Side-chain chemistry of a minibinder against an archaeal polyketide cyclase

A methionine marks this site on the target, a polyketide cyclase from Archaea. Its flexible side chain shares a helix face with two isoleucines and an alanine, bordered by loops. The binder is a 77-residue miniprotein. All structures and binding changes here are computed, and none is confirmed by measurement.

Target sequence: MPKLERTIDIAASQDKVWQIIDDDDNYPKWNIVVNEVTKLGEGNYFFKTNVGDITSTRIETNAPESLAATQEGSPMTSLGYILKPKGDIIEATIWTEFDDANQETILGIAGEMLLKSLKKYAEHLESGGNPDEFNKK

Starting binder: SEEEVPLHLAKLVLEHSQKFLKKLKSKLSPKVIKKVKDIIKTFKEMIKNPPSSEEYEEKMFKAITFNALYSMPGNYQ

Backbone model:
Amino acid sequence: MPKLERTIDIAASQDKVWQIIDDDDNYPKWNIVVNEVTKLGEGNYFFKTNVGDITSTRIETNAPESLAATQEGSPMTSLGYILKPKGDIIEATIWTEFDDANQETILGIAGEMLLKSLKKYAEHLESGGNPDEFNKK
Amino acid sequence: SEEEVPLHLAKLVLEHSQKFLKKLKSKLSPKVIKKVKDIIKTFKEMIKNPPSSEEYEEKMFKAITFNALYSMPGNYQ
Repeated sequence: MPKLERTIDIAASQDKVWQIIDDDDNYPKWNIVVNEVTKLGEGNYFFKTNVGDITSTRIETNAPESLAATQEGSPMTSLGYILKPKGDIIEATIWTEFDDANQETILGIAGEMLLKSLKKYAEHLESGGNPDEFNKK
Repeated sequence: SEEEVPLHLAKLVLEHSQKFLKKLKSKLSPKVIKKVKDIIKTFKEMIKNPPSSEEYEEKMFKAITFNALYSMPGNYQ
């Protein structure tokens, strides 16, 4: 199964970034593709997104370092985040497994967009910004 | 003056969209074909005349989500 990863530097604490990615109920606030969320059960979420309806199942949670989920209905069949300290900032990696190798370029850019949306929100919170005033677009 | 936009990504999306159209045209509906052609036209113009950062990001987001969604065989209609 094809796999890709992308990495971004985030000027925020690891704990702050971790709480963002671990809180699926709040994904519509910051995640550029997620429009609505419904909790189906512990670790199971239904997302209405710009790439279709996705049923997410958490398969790994290693707080505060990494998590992974399967994504039924998505071109990204699984997706995960890895957080590594990098001095005063963190290095956030998104990785995905996907079925169609021809989509690697498109999904790589999508991964960068997802990381950018995470970075934007995390740095907003790190600067003391109000979550209710955040504009993810 | 606008922020510099990453035109190299726009070129990759243009190339992908052109290959997608060429490879799968016979399997795609007229609606999907038109949408892919519109993306190609938009990205050619954007590379020639780079837009504002906001306009770039909007067009990139639409193209990426479209290509991700319609790359799956069940969505060719």

Each step mutates the template, meaning the best binder so far, and only a variant that outranks it takes its place.

1. F61M changes binder helix 3, where Phe61 rests against target Ile32, Val33, Asn50 and that methionine, Met113. The mutation is predicted to destabilize the complex. Met61 keeps these partners except Asn50. Binder Ile64 loses target Met113, while binder Ala68 gains a backbone hydrogen bond to target Gln103. A flexible chain probably fills this space less well than a flat ring.

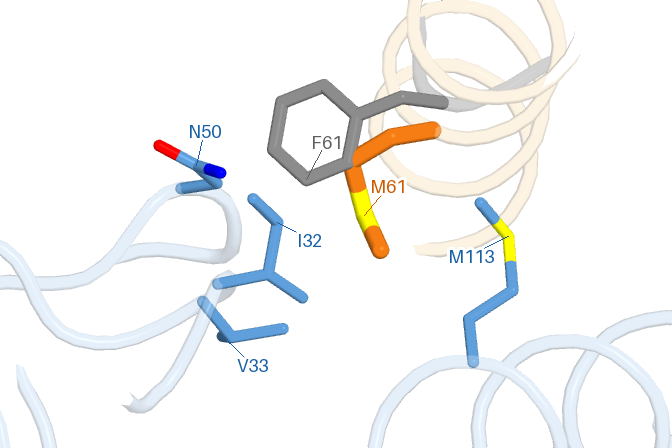
F61M, with the old side chain gray, the new one orange, and target Ile32, Val33, Asn50 and Met113 blue. Here and below, any dashes link polar atoms that lie close in one sampled model; some don't hold up in repeat predictions, and the text doesn't count them.

2. I64E replaces a helix 3 residue nestled among target Ile106, Ile109, Ala110 and Met113. In predicted binding, the variant is far inferior to the template. No reliable bound arrangement emerges, plausibly because burying a charge among nonpolar groups is costly.

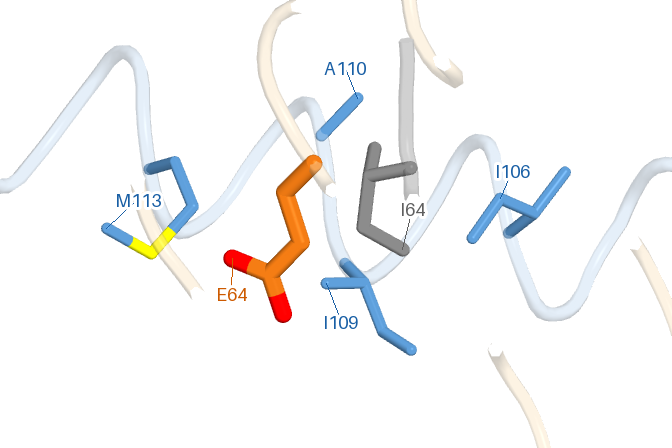
I64E with target Ile106, Ile109, Ala110 and Met113.

3. L9Y and L12R alter helix 1 leucines that touch target Ile109 and Thr105, respectively. Together they make computed binding much weaker. The binder cannot be placed with confidence. Larger, more polar side chains may fit poorly, but neither mutation can be singled out.

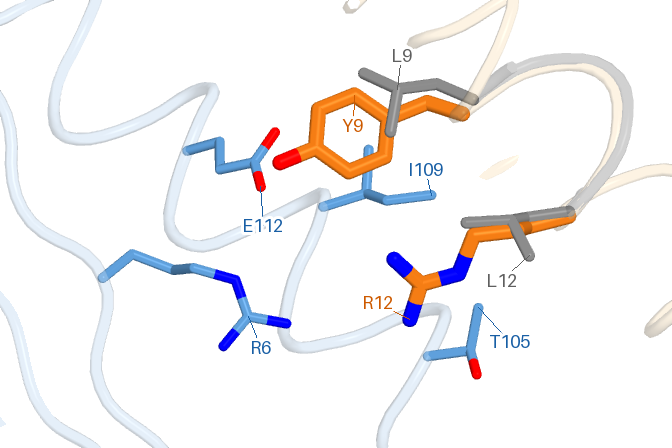
L9Y and L12R, overlaid on the template's pose, with target Thr105, Ile109 and Glu112.

4. L9F changes only the leucine beside target Ile109. The model says it greatly weakens the interface. Phe9 keeps that contact and reaches target Glu112, but binder Ser71 loses its hydrogen bond to target Gln103. The ring may shift how the binder sits.

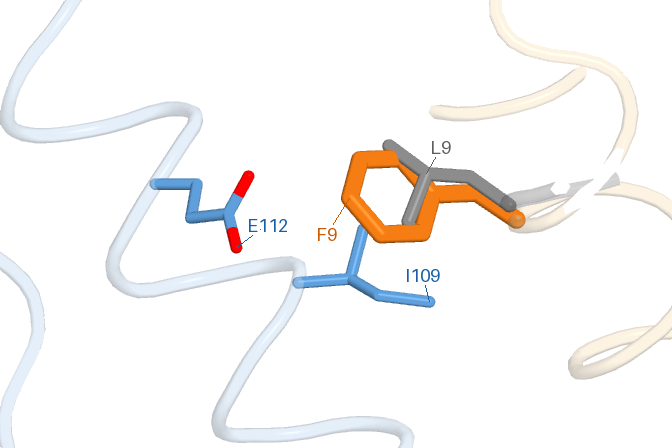
L9F with target Ile109 and Glu112.

5. H16R and M72A replace a helix 1 histidine against target Ile106 and a loop methionine against target Pro75. The variant is expected to associate far less readily than the template. Its position is uncertain, so contacts cannot tell us whether added charge or lost bulk matters more.

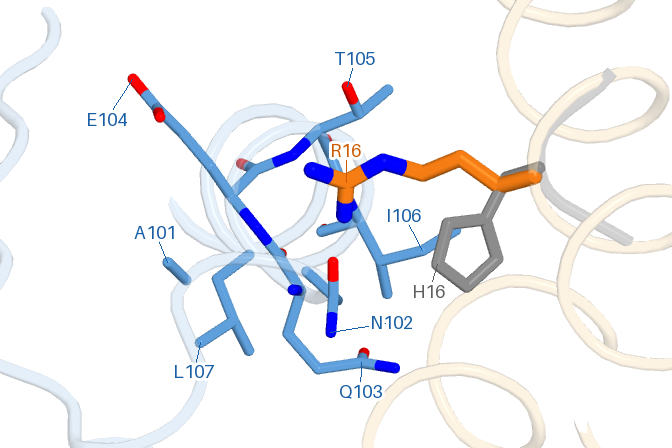
H16R, overlaid on the template's pose, with target Asn102, Gln103, Thr105 and Ile106.

6. H16T changes the same histidine, while A68W replaces a helix 3 alanine that grazes target Val51, Pro75, Gln103, Ile106 and Leu107. With both built in, the target is predicted to find the binder a much looser partner. No convincing complex results. Tryptophan may overfill the space, although its effect is not isolated.

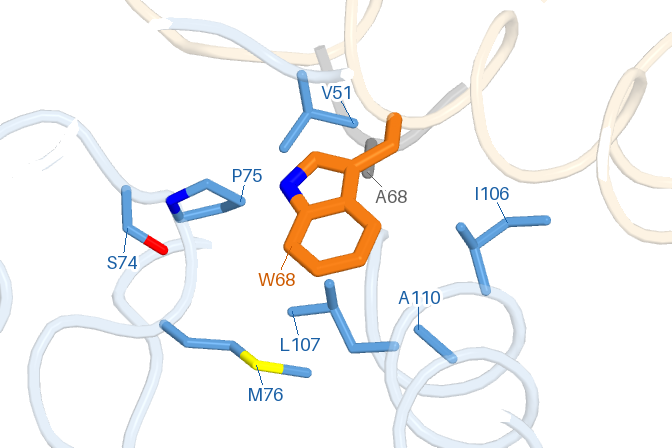
A68W with target Val51, Pro75, Ile106 and Leu107.

7. F61Y adds a hydroxyl to the ring lying against target Ile32, Val33, Asn50 and Met113. The computed outcome is a strongly destabilized complex. Tyr61 retains only Ile32 and Met113, and binder Met60 loses target Met113. The hydroxyl probably displaces the ring from its seat.

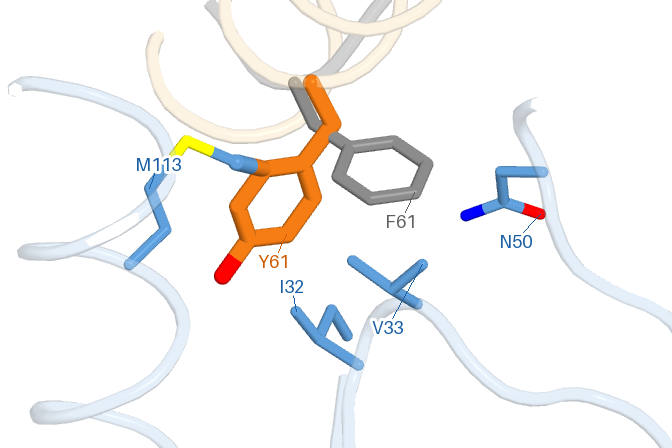
F61Y with target Ile32, Val33, Asn50 and Met113.

8. H16Y enlarges the residue beside target Ile106, and Y56M replaces a helix 3 tyrosine with no lasting target contact. For binding, the pair is modelled as far inferior to the template. Without a trustworthy placement, the cause stays open. Histidine's own contribution is unknown, since steps 5 and 6 also pair its loss with another mutation.

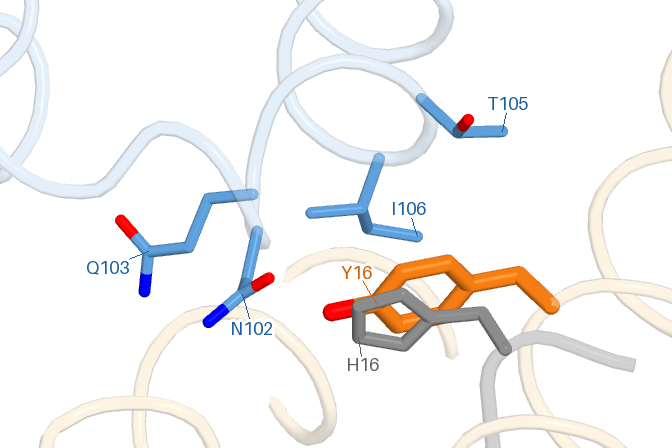
H16Y with target Asn102, Gln103, Thr105 and Ile106.

9. I64V trims one carbon from the side chain among target Ile106, Ile109, Ala110 and Met113. It makes predicted binding stronger and enters the template. Val64 keeps all but Ile106. Binder Met72 gains target Gly73 and Ser74, while binder Ser71 loses its hydrogen bond to target Gln103. A smaller, still nonpolar branch may let the helix settle more comfortably.

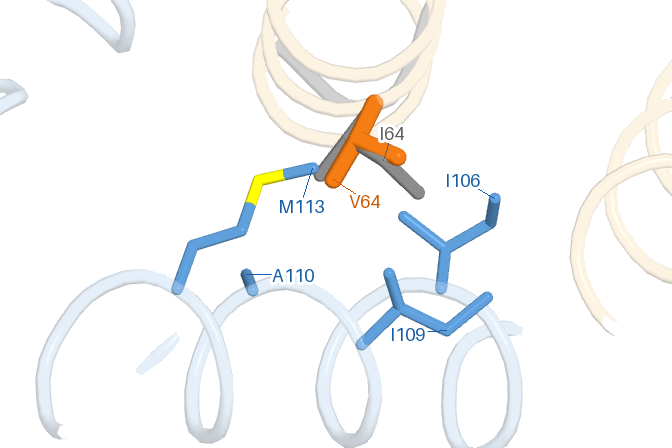
I64V with target Ile106, Ile109, Ala110 and Met113.

10. L9R and F61N replace the leucine on target Ile109 and the ring now on target Ile32, Val33 and Asn50. The model reports a much weaker interface. Arg9 forms a salt bridge with target Glu112, and Asn61 touches only target Met113. The new charge pair apparently cannot repay the packing lost across both positions.

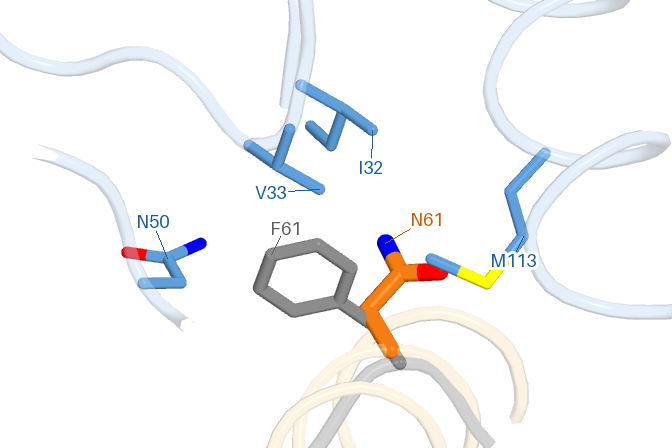
F61N with target Ile32, Val33, Asn50 and Met113.

11. K23R changes a helix 1 lysine that just brushes target Asn102. The variant is predicted to associate more readily and becomes the template. Arg23 lies against that asparagine, suggesting that its broad, flat guanidinium group offers more contact surface while keeping the positive charge.

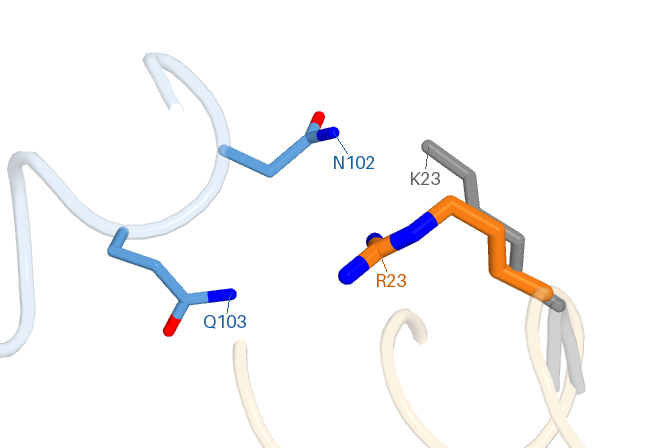
K23R with target Asn102 and Gln103.

12. F61S removes the ring, which in this template meets target Ile32 and Asn50. The target is expected to find this binder a far looser partner. Ser61 scarcely reaches target Met113, and binder Leu9 loses target Ile109. Serine is probably too small to fill the vacated space.

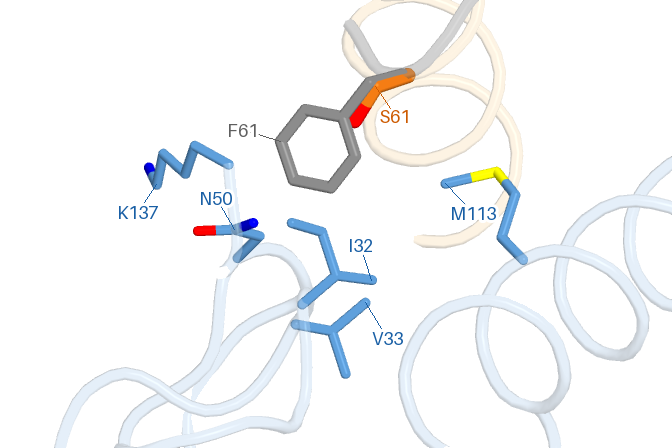
F61S with target Ile32, Val33, Asn50 and Met113.

13. F61Y and A68T alter the ring on target Ile32 and Asn50 and the alanine now against target Val51. The predicted result is a less stable complex. Tyr61 touches target Ile32 and hydrogen-bonds to its backbone and to target Asn50. Thr68 keeps target Val51, and binder Val64 gains target Ile106. These contacts do not explain the decline, though stripping water from new hydroxyls may cost more than the bonds return.

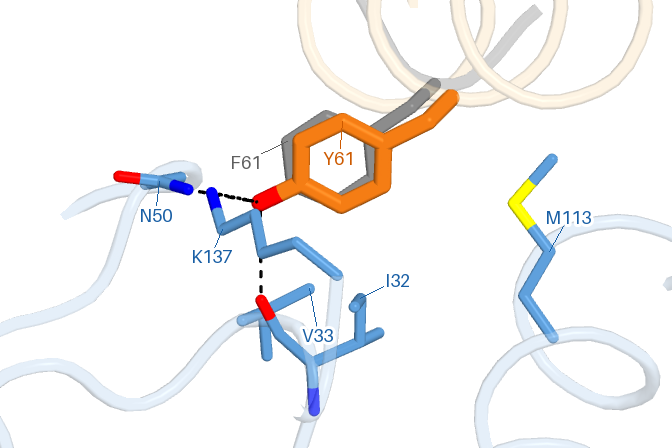
F61Y with target Ile32, Val33, Asn50, Met113 and Lys137.

14. R23F replaces the arginine lying against target Asn102. Computed binding is inferior to the template's. Phe23 finds no steady partner, so flatness alone seems insufficient. This polar spot probably suits arginine's reach and polar tip.

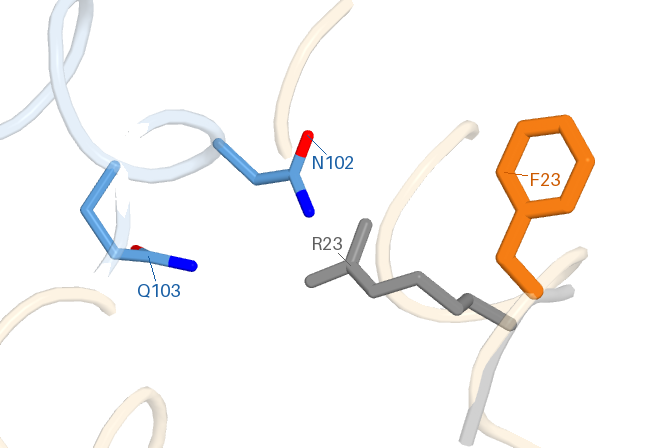
R23F with target Asn102 and Gln103.

15. V64F enlarges the valine held by target Ile109, Ala110 and Met113. It makes modelled binding much weaker. Phe64 trades target Ile109 for Val33, and binder Leu9 also loses target Ile109. The ring may wedge the surfaces apart, consistent with valine outranking isoleucine.

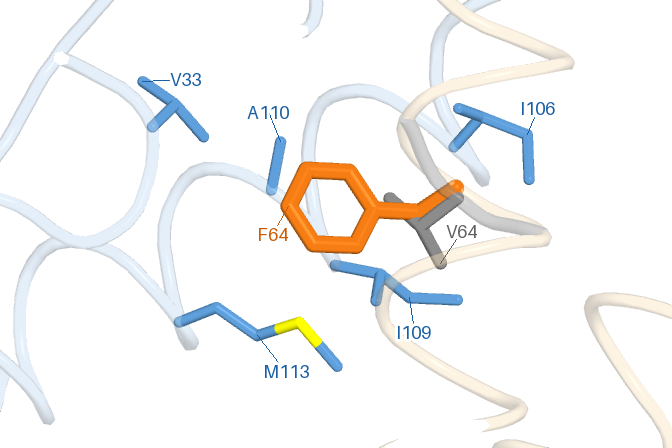
V64F with target Val33, Ile109, Ala110 and Met113.

16. R23K and A68F replace the arginine on target Asn102 and the alanine on target Val51. According to the model, the interface weakens sharply. Lys23 makes only glancing contact. Phe68 spreads across target Val51, Pro75, Met76, Leu107 and Ala110, while binder Thr65 loses target Asn50. Reversing step 11 likely costs something, and the ring may add crowding despite its many neighbors.

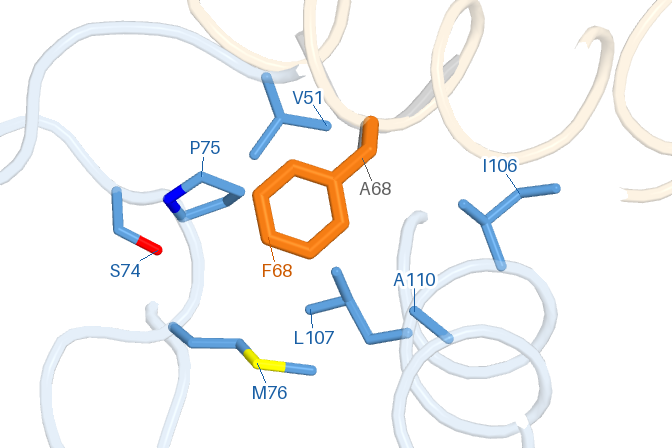
A68F with target Val51, Pro75, Met76, Leu107 and Ala110.

17. L69Y and S71G change helix 3 residues touching target Val51 and Gln103, respectively. The variant is predicted to associate more readily, and both mutations are kept. Tyr69 covers target Val51 and Gly52, while Gly71 only skims target Asp100 and Gln103. Binder Val13 and Val64 gain target Ile106, and binder Ala68 gains a backbone hydrogen bond to target Gln103, which binder His16 no longer touches. Wider loop coverage or a closer approach may help, but the mutations cannot be credited separately.

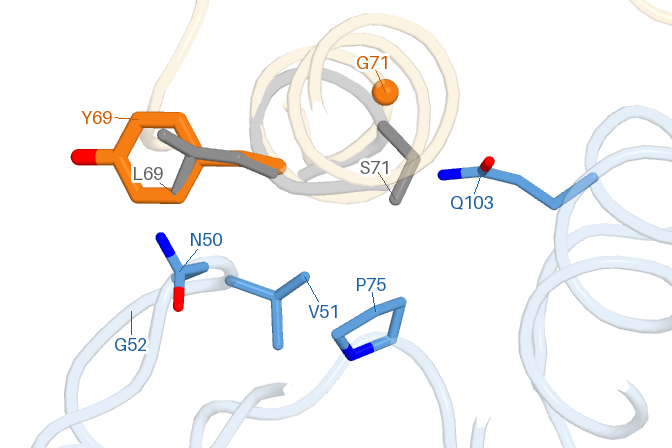
L69Y and S71G with target Val51, Gly52 and Gln103.

The best design of the series carries I64V, K23R, L69Y and S71G. Its predicted binding ranks far above that of the starting binder, and its interface is modelled with confidence.

Final binder: SEEEVPLHLAKLVLEHSQKFLKRLKSKLSPKVIKKVKDIIKTFKEMIKNPPSSEEYEEKMFKAVTFNAYYGMPGNYQ

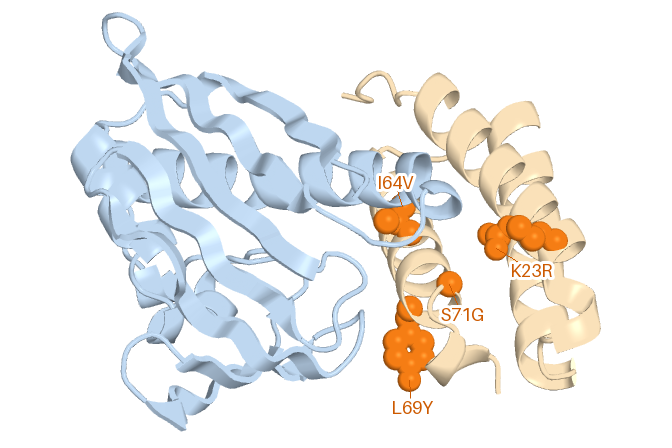
The final complex, with the target pale blue, the binder pale orange and side chains that differ from the start as orange spheres.

For this target, the predictions favor a closely fitted nonpolar center on binder helix 3. Position 64 prefers a small branched side chain, valine, against target Ile106, Ile109, Ala110 and Met113. Position 61 prefers phenylalanine against target Ile32, Val33 and Asn50. Binder Leu9, Val13, His16 and Met60 extend the packing along the target helix.

Around that center, the favored design sets binder Arg23 on target Asn102 and pairs binder Glu57 with target Lys116 in a salt bridge that no step tests. Binder Thr65, Tyr69 and Met72 cover the target loops, with Tyr69 favored in combination with Gly71.

The predictions argue against a negative charge or a ring at binder position 64, a ring at 9, and smaller or more polar residues at 61. Enlarging Ala68 or replacing His16 also looks risky, though that evidence comes only from paired mutations. Throughout, fit appears to matter more than simply adding contacts.